The target is a Fusobacterium toxin of the ToxN/AbiQ family, from a type III toxin-antitoxin system.

Target sequence: MKFCFLTDKFFDLYKECEEIEKKNNRPYATVCLLKYNNFYFAIPIRHNIKHQYAIFTDKEKTKGLDLSKTLIIKDLNFVVQNRTAFISQNEYSQLIQKETFIISKLNSYIKKYIKALKHQNIKKNYLLCSMSCLKYFHKELNIE

Starting binder, a nanobody numbered sequentially along its chain: EVQLVESGGGLVQAGGSLRLSCVASGITFSIDNAAWYRQPPGNERDWVATIYGSATLYADSVKGRFTVSRDNAKNTLYLQMNSLEPEDTATYYCWDAKNWIWGQGTLVTVSS

Folding the sequences together gives this model.
């Protein structure tokens, strides 16, 4: 598990993907990069989270790892190699020893997403699917 | 207001095939997020298949036998049902997420 930036090349590939957050004049947010099931999962650290699908690092539950913005990459060429990602000492200390817990929460979120795809006539499930970046990675998730 | 109308149901012998259609009328809809459900006699409505963007998903009981597809030019969702079994007997409903509506259903009866 490491904290890094993804390259502009990655975001150019997904430039039409509305739910994939982009920031003018700077790289995309710092991501927690995890190797799991032969893929690299990138979970961004965000500071304005307004939903429950996250691993929070603050008391107010507005900051942390946003599971709804999870990205999947096939190739470490999409990871910035020559620059250290920015992460606060507080966030780092809360997350660095929790890889197993983070993977468990990520897996639970992916399972909820796949179940929700099957039952979108329920409003909660529809909203979960519509907000999730996982909709752009169905091939990587083996969702045909 | 958009209405969904299913058609193509009927009586078929086991091992046979049917193609269901779901046509939207009234306001044009884009079939980017739609599903088929079925309600066996005396039972609850069960999920059958979903189309979501380019992805398709199927219930285990129908995978490999049923295919969901769309024709956006005709404003139509399809369900191709092959190798039909008596357990597939149900009223089949289409559902559209964009307009949050159900069709009226079409009855499929599979005889042994």
């Amino acid at each position: 598990m490491k904290f890094c930036f993804l390259t502009d090349k990655f975001f150019d590939l997904y430039k039409e993907c509305e739910e994939i957050e982009k920031k003018n004049n700077r790289p995309y947010a710092t991501v927690c990069l995890l190797k799991y099931n032969n893929f690299y999962f990138a979970i961004p650290i965000r500071h304005n989270i307004k939903h429950q699908y996250a691993i929070f690092t603050d008391k107010e539950k507005t900051k942390g790892l946003d599971l709804s913005k999870t990205l999947i990459i096939k190739d470490l060429n999409f990871v910035v190699q020559n620059r250290t990602a920015f992460i606060s000492q507080n966030e780092y200390s809360q997350l660095i020893q929790k890889e197993t817990f983070i993977i468990s929460k990520l897996n639970s979120y992916i399972k909820k997403y796949i179940k929700a795809l099957k039952h979108q006539n329920i409003k909660k499930n529809y909203l979960l699917c519509s907000m999730s970046c996982l909709k752009y990675f169905h091939k990587e998730l083996n969702i045909e | 207001e958009v209405q969904l109308v299913e058609s193509g149901g009927g009586l078929v012998q086991a091992g046979g095939s049917l193609r269901l259609s779901c046509v939207a009328s009234g306001i044009t809809f884009s079939i980017d997020n739609a599903a088929w459900y079925r309600q066996p006699p005396g039972n609850e409505r069960d999920w059958v298949a979903t189309i979501y963007g380019s992805a398709t998903l199927y219930a285990d009981s129908v995978k490999g036998r049923f295919t969901v597809s769309r024709d956006n030019a005709k404003n139509t969702l399809y369900l191709q049902m092959n190798s039909l079994e008596p357990e597939d007997t149900a009223t089949y409903y289409c559902w559209d997420a964009k307009n949050w509506i159900w069709g009226q259903g079409t009855l499929v009866t599979v005889s042994s």

All structures and outcomes described here are computed predictions, and none has been measured experimentally.

## Design 1: positions 56 and 57

Two mutations are made in the binder's CDR2 loop: T to F at position 56 and L to F at position 57. T56 forms hydrogen bonds with the backbone of target E144, while L57 rests against target L117, K118 and I143.

The pair is predicted to be damaging, and the starting design remains the parent. F57 keeps the same partners as leucine, but F56 makes no lasting contact, and binder A55 loses target H138. The missing hydrogen bonds are a plausible cause, although the extra bulk at 57 may also contribute.

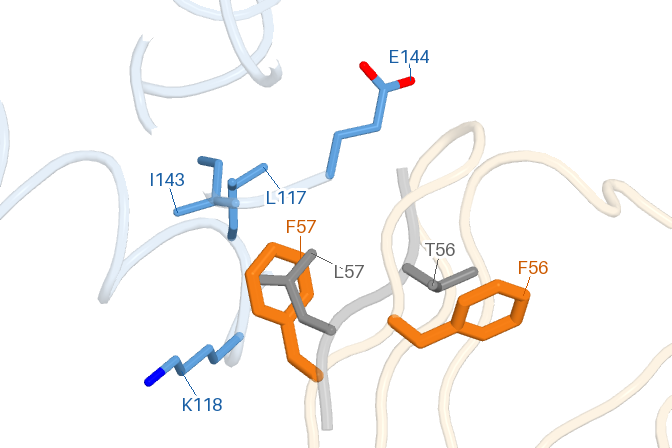
L to F at 57 and T to F at 56 near target L117, K118, I143 and E144, with old side chains in gray, new ones in orange and target residues in blue. The close-ups each come from a single predicted structure, whose polar contacts are dashed; the discussion ignores those that don't recur across predictions.

## Design 2: position 95

The mutation is W to S at position 95 in CDR3, where the tryptophan lies against target Q120 and N121.

This is predicted to be severely damaging, so W95 stays. The variant cannot be placed reliably on the target. Serine offers almost none of the indole ring's flat surface, which probably supports these two target amides and may also help shape CDR3.

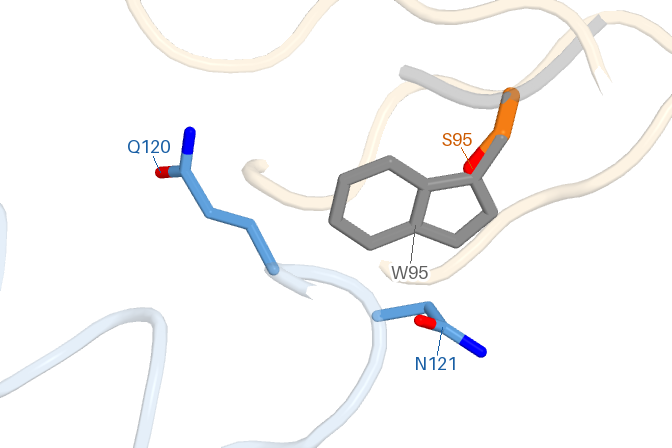
W to S at 95, overlaid on the parent's pose, with target Q120 and N121.

## Design 3: position 57

Here the only mutation is L to S at position 57. The leucine touches target L117, K118 and I143.

Serine is predicted to be highly damaging, and the parent is retained. No dependable binding pose emerges. Target L117 and I143 present a nonpolar surface that a short, polar side chain is likely to leave uncovered.

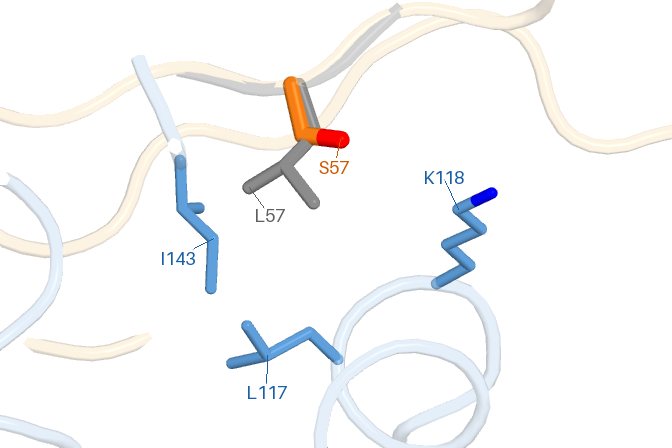
L to S at 57, overlaid on the parent's pose, with target L117, K118 and I143.

## Design 4: positions 29, 52, 53 and 58

This design combines F to L at position 29 in CDR1 with three CDR2 mutations: Y to F at 52, G to S at 53 and Y to R at 58. Of the old residues, only Y52 holds steady contacts, lying against target L117, Q120 and H138 and hydrogen bonding to the backbone of C129.

The combination is predicted to be advantageous, and all four mutations pass into the new parent. F52 gives up the hydrogen bond but adds close contact with target C129 and K135. S53 also touches K135 and hydrogen bonds to its backbone. R58 just brushes target E144, and L29 stays off the interface. Binder W47 loses its hydrogen bond to target K118, and L57 loses contact with the same residue. A closer fit of CDR2 around K135 may outweigh these losses, but no single mutation can be credited from this comparison.

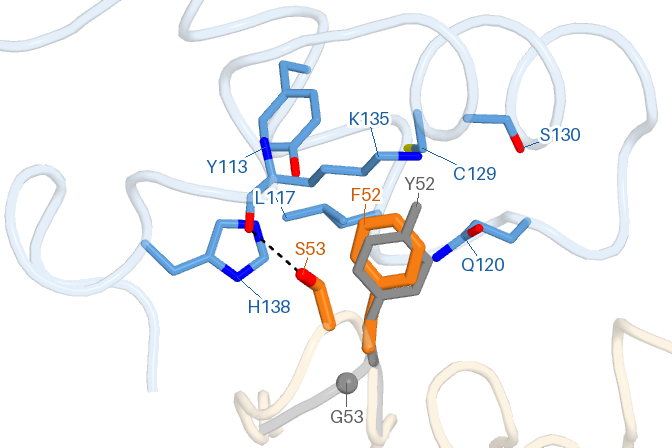
Y to F at 52 and G to S at 53, among target residues including L117, Q120, C129, K135 and H138.

## Design 5: positions 33 and 56

Tyrosine enters at two sites: N to Y at position 33 in CDR1 and T to Y at position 56. In the parent, N33 hydrogen bonds to target Q120, and T56 now only grazes target E144.

Together these are predicted to be strongly damaging, and neither is kept. The modelled complex has no well-defined arrangement. A large ring at 33 may disrupt the compact amide pairing with Q120, though the ring at 56 could be responsible as well.

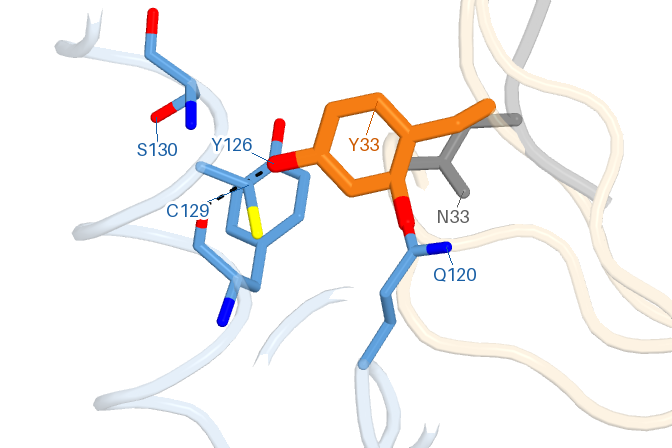
N to Y at 33, with target Q120, Y126, C129 and S130.

## Design 6: positions 52, 53, 57 and 100

The mutations are F to V at position 52, S to R at 53, L to G at 57 and W to F at 100. F52 contacts target L117, Q120, C129, K135 and H138, and S53 bonds to the K135 backbone. L57 covers target L117 and I143, while W100 in CDR3 spans target N121, I122, K123 and Y126.

The set is predicted to be severely damaging, leaving the parent unchanged. Its position on the target is uncertain. Three nonpolar side chains shrink at once, and a positive charge is introduced near target K135. The earlier serine result suggests that removing the side chain at 57 could be enough on its own.

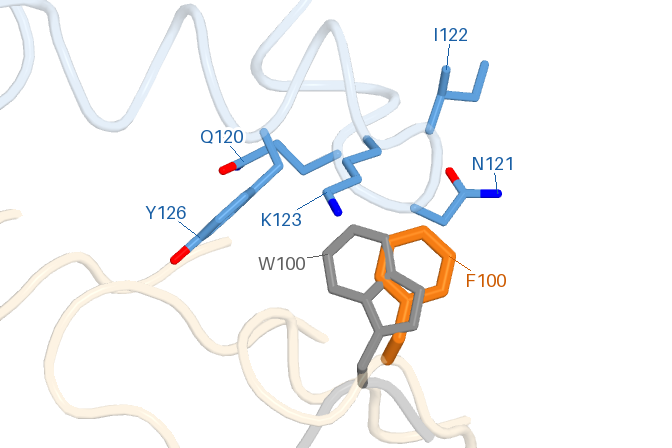
W to F at 100, with target Q120, N121, I122, K123 and Y126.

## Design 7: position 50

A single methyl group is removed by the mutation T to S at position 50 in CDR2. The threonine makes only marginal contact with target L117 and Q120.

This change is predicted to be advantageous, and S50 is carried forward. The serine has no persistent target contact. Elsewhere, binder K63 reaches target E144, and L57 leaves target I143, now lying against L117, H138 and E144. The smaller residue may let CDR2 settle differently, but its own contacts do not explain the gain.

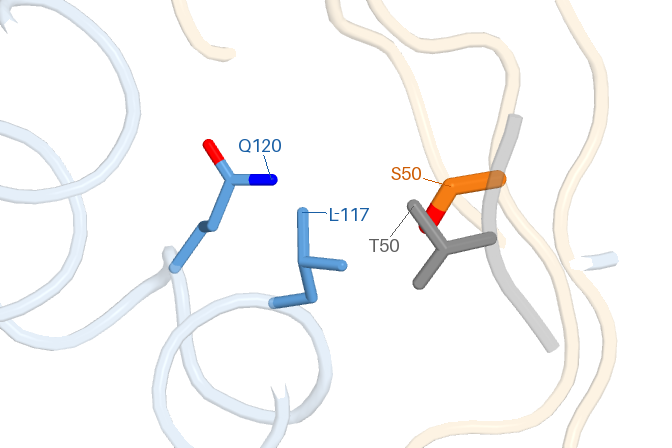
T to S at 50, with target L117 and Q120.

## Design 8: positions 33, 52, 57 and 100

This design carries N to L at position 33, F to Q at 52, L to F at 57 and W to Y at 100. N33 bonds to target Q120, and F52 sits among target L117, Q120, C129, K135 and H138. L57 meets target L117, H138 and E144, and W100 covers target N121 to K123 and Y126.

The predicted effect is very damaging, and the mutations are discarded. L33 touches target Q120 and Y126 but cannot form the hydrogen bond. Q52 only skims Q120, Y100 retains just K123, and binder S53 no longer rests against K135. F57 adds target I143, and binder R58 bonds to the E144 backbone. These gains probably cannot offset the surface lost at 52 and 100.

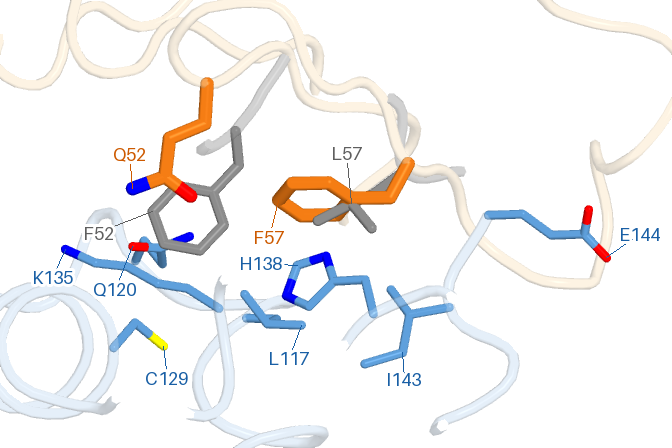
L to F at 57 and F to Q at 52, with target L117, Q120, C129, K135, H138, I143 and E144.

## Design 9: positions 31 and 55

The mutations are I to S at position 31 in CDR1 and A to S at position 55 in CDR2. Neither old residue touches the target consistently in the parent.

The two serines are predicted to be advantageous, and this design becomes the parent. S55 sits against target H138 and hydrogen bonds to it, binder L57 regains target I143, and S31 makes no steady contact. A small hydroxyl suits the polar ring of histidine, making S55 the likelier contributor, although the two mutations are not tested separately.

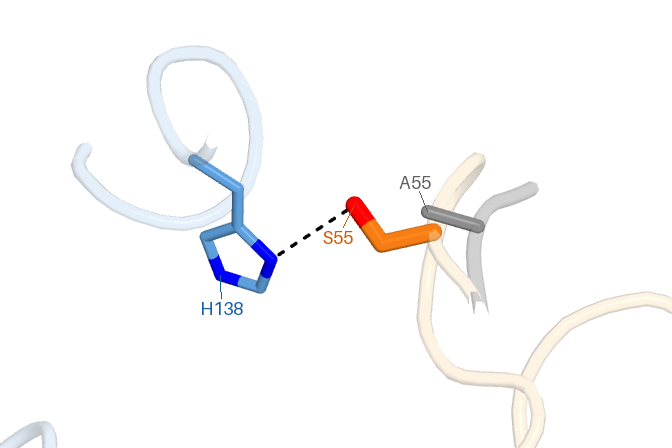
A to S at 55, with target H138.

## Design 10: position 52

The sole mutation is F to M at position 52. The phenyl ring touches target L117, Q120, C129, K135 and H138.

Methionine is predicted to be damaging, so F52 is kept. M52 reaches only L117, and binder S53 no longer lies against K135. Nonpolar character alone appears insufficient, as a slender, flexible chain seems unable to fill the site as the ring does.

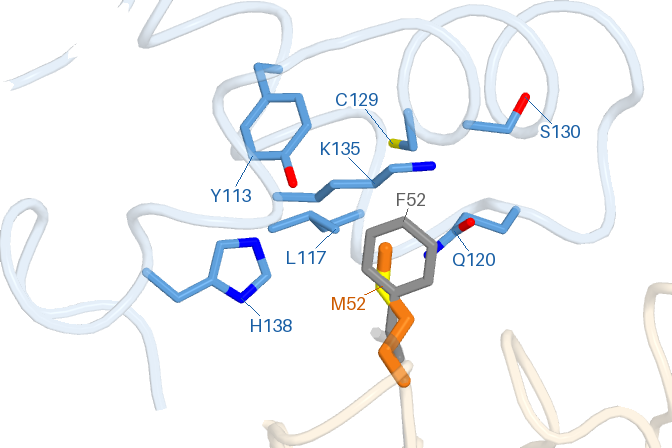
F to M at 52, among target residues including L117, Q120, C129, K135 and H138.

## Design 11: position 58

The mutation R to Y at position 58 restores the starting residue. The arginine has only a glancing contact with target E144.

This reversal is predicted to be strongly damaging, and R58 stays. Y58 has no stable target contact, and binder F52 loses target Q120, C129 and K135. The direct contacts at 58 do not account for so large an effect. Arginine may help position CDR2, perhaps through attraction to the acidic end of the target chain.

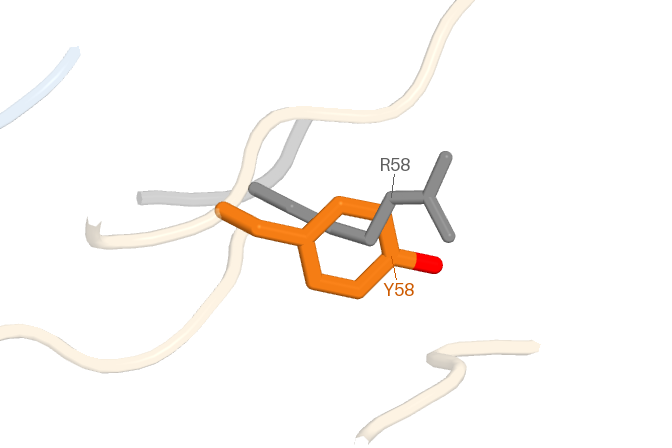
R to Y at 58, with no target residue near enough to be drawn.

## Design 12: positions 52 and 57

This design pairs F to Q at position 52 with L to V at position 57. F52 contacts target L117, Q120, C129, K135 and H138, while L57 contacts L117, H138, I143 and E144.

The prediction is again severely damaging, and the parent stands. Q52 merely brushes L117 and Q120, V57 keeps only I143, and binder S53 stops resting against K135. A polar residue at 52 and a shorter one at 57 likely weaken the same patch, around target L117 and H138.

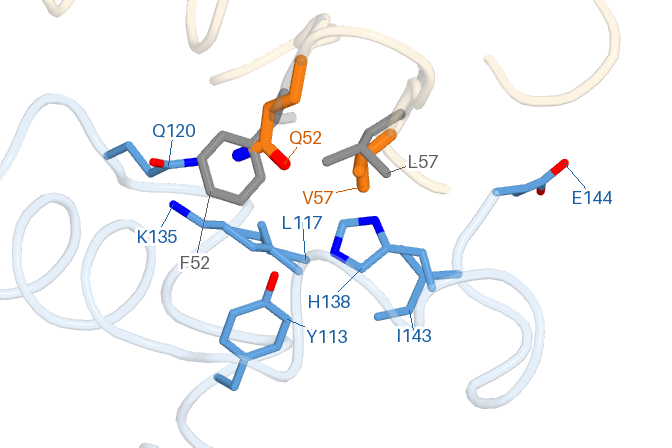
F to Q at 52 and L to V at 57, among target residues including L117, Q120, H138 and I143.

## Design 13: positions 33, 52, 57 and 58

The mutations are N to H at position 33, F to W at 52, L to I at 57 and R to W at 58. N33 bonds to target Q120, F52 fills the site between target L117, C129, K135 and H138, L57 spans target L117, H138, I143 and E144, and R58 grazes E144.

This combination is predicted to be highly damaging and is not adopted. No trustworthy pose is obtained. Larger rings at 33 and 52 may crowd the interface, and the loss of R58 is also suspect, given the tyrosine result there.

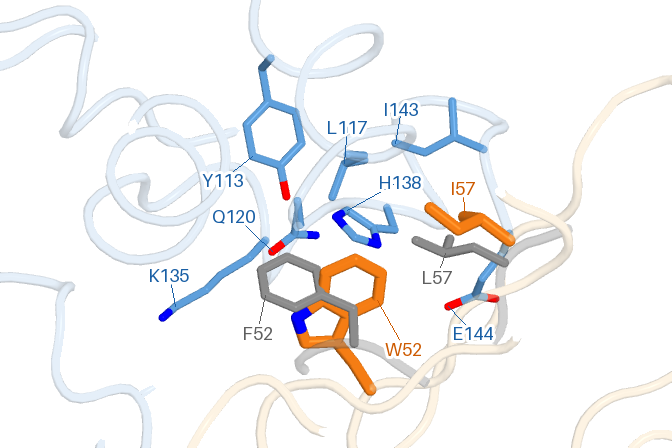
F to W at 52 and L to I at 57, among target residues including L117, K135, H138 and I143.

## Design 14: positions 33, 53, 56 and 57

Here the mutations are N to Y at position 33, S to R at 53, T to A at 56 and L to I at 57. N33 and S53 hydrogen bond to target Q120 and the K135 backbone, respectively. T56 lightly touches target E144, and L57 meets target L117, H138, I143 and E144.

The four are predicted to be very damaging together, so the parent is retained. Y33 touches Q120 but bonds instead to the backbone of target K118. R53 lies against K135 without the hydrogen bond, bringing like charges together. A56 still grazes E144, and I57 keeps L117 and I143, loses H138 and forms a backbone hydrogen bond with E144. The bulky replacements at 33 and 53 are the likeliest causes.

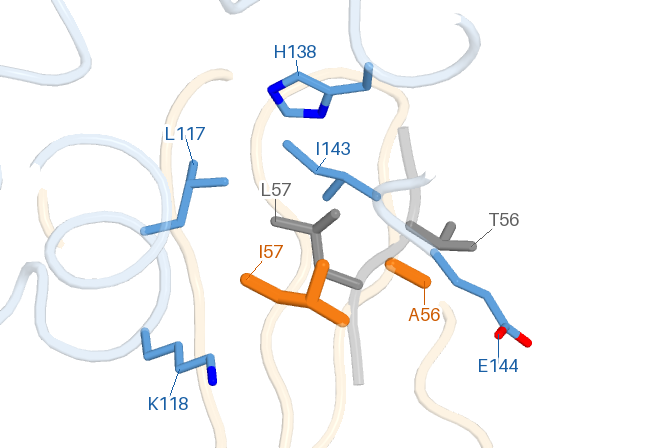
L to I at 57 and T to A at 56, with target L117, K118, H138, I143 and E144.

## Design 15: position 57

The mutation L to I at position 57 is now made alone. The leucine contacts target L117, H138, I143 and E144.

Isoleucine is predicted to be tolerated, with essentially no change, and the parent keeps L57. I57 retains every partner except H138, and binder S55 also sits less closely against that histidine. An aliphatic side chain of equal size apparently covers L117 and I143 well enough. This suggests that the other mutations drive the losses in designs 13 and 14.

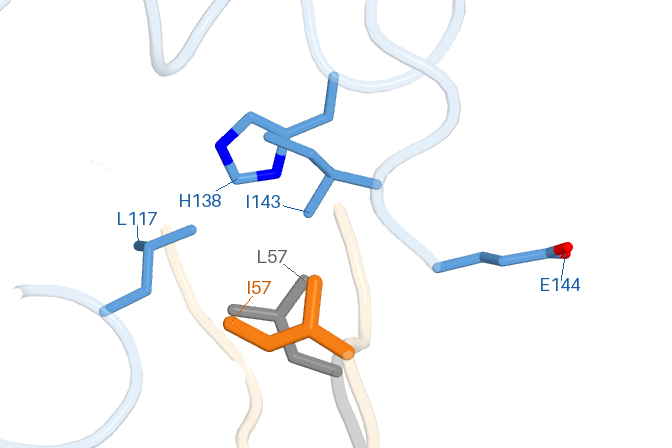
L to I at 57, with target L117, H138, I143 and E144.

## Final design and target preferences

Design 9 is the best overall, with a confidently modelled interface and a large predicted advantage over the start. It carries L29, S31, S50, F52, S53, S55 and R58.

Final sequence: EVQLVESGGGLVQAGGSLRLSCVASGITLSSDNAAWYRQPPGNERDWVASIFSSSTLRADSVKGRFTVSRDNAKNTLYLQMNSLEPEDTATYYCWDAKNWIWGQGTLVTVSS

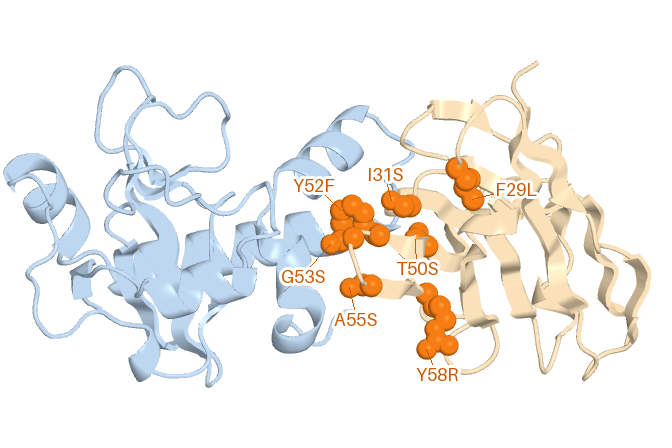
The whole final complex, with the target in pale blue, the binder in pale orange and side chains that differ from the start as orange spheres.

The predictions favor a CDR2 that combines nonpolar bulk with small polar residues. Binder position 52 suits phenylalanine, whose ring lies among target L117, Q120, C129, K135 and H138. Position 57 needs a side chain like leucine or isoleucine over target L117 and I143. Serines at 53 and 55 supply hydrogen bonds to the target K135 backbone and H138, although each arrives alongside other mutations. Serine at 50 and arginine at 58 are favored despite little direct contact.

The other part of the interface centers on target Q120 and N121. Binder N33 hydrogen bonds to Q120 and framework Y37 to N121, which W95, W100 and W102 also surround. W100 extends to target I122, K123 and Y126, with A97 beside Y126 and W47 against target K118.

The clearest mutations to avoid, on these predictions, are serine at 57 or 95, methionine at 52 and tyrosine at 58. Designs also fare poorly when they replace N33 or W100, put glutamine at 52 or arginine at 53, or add a ring at 56, but that evidence comes only from combined mutations.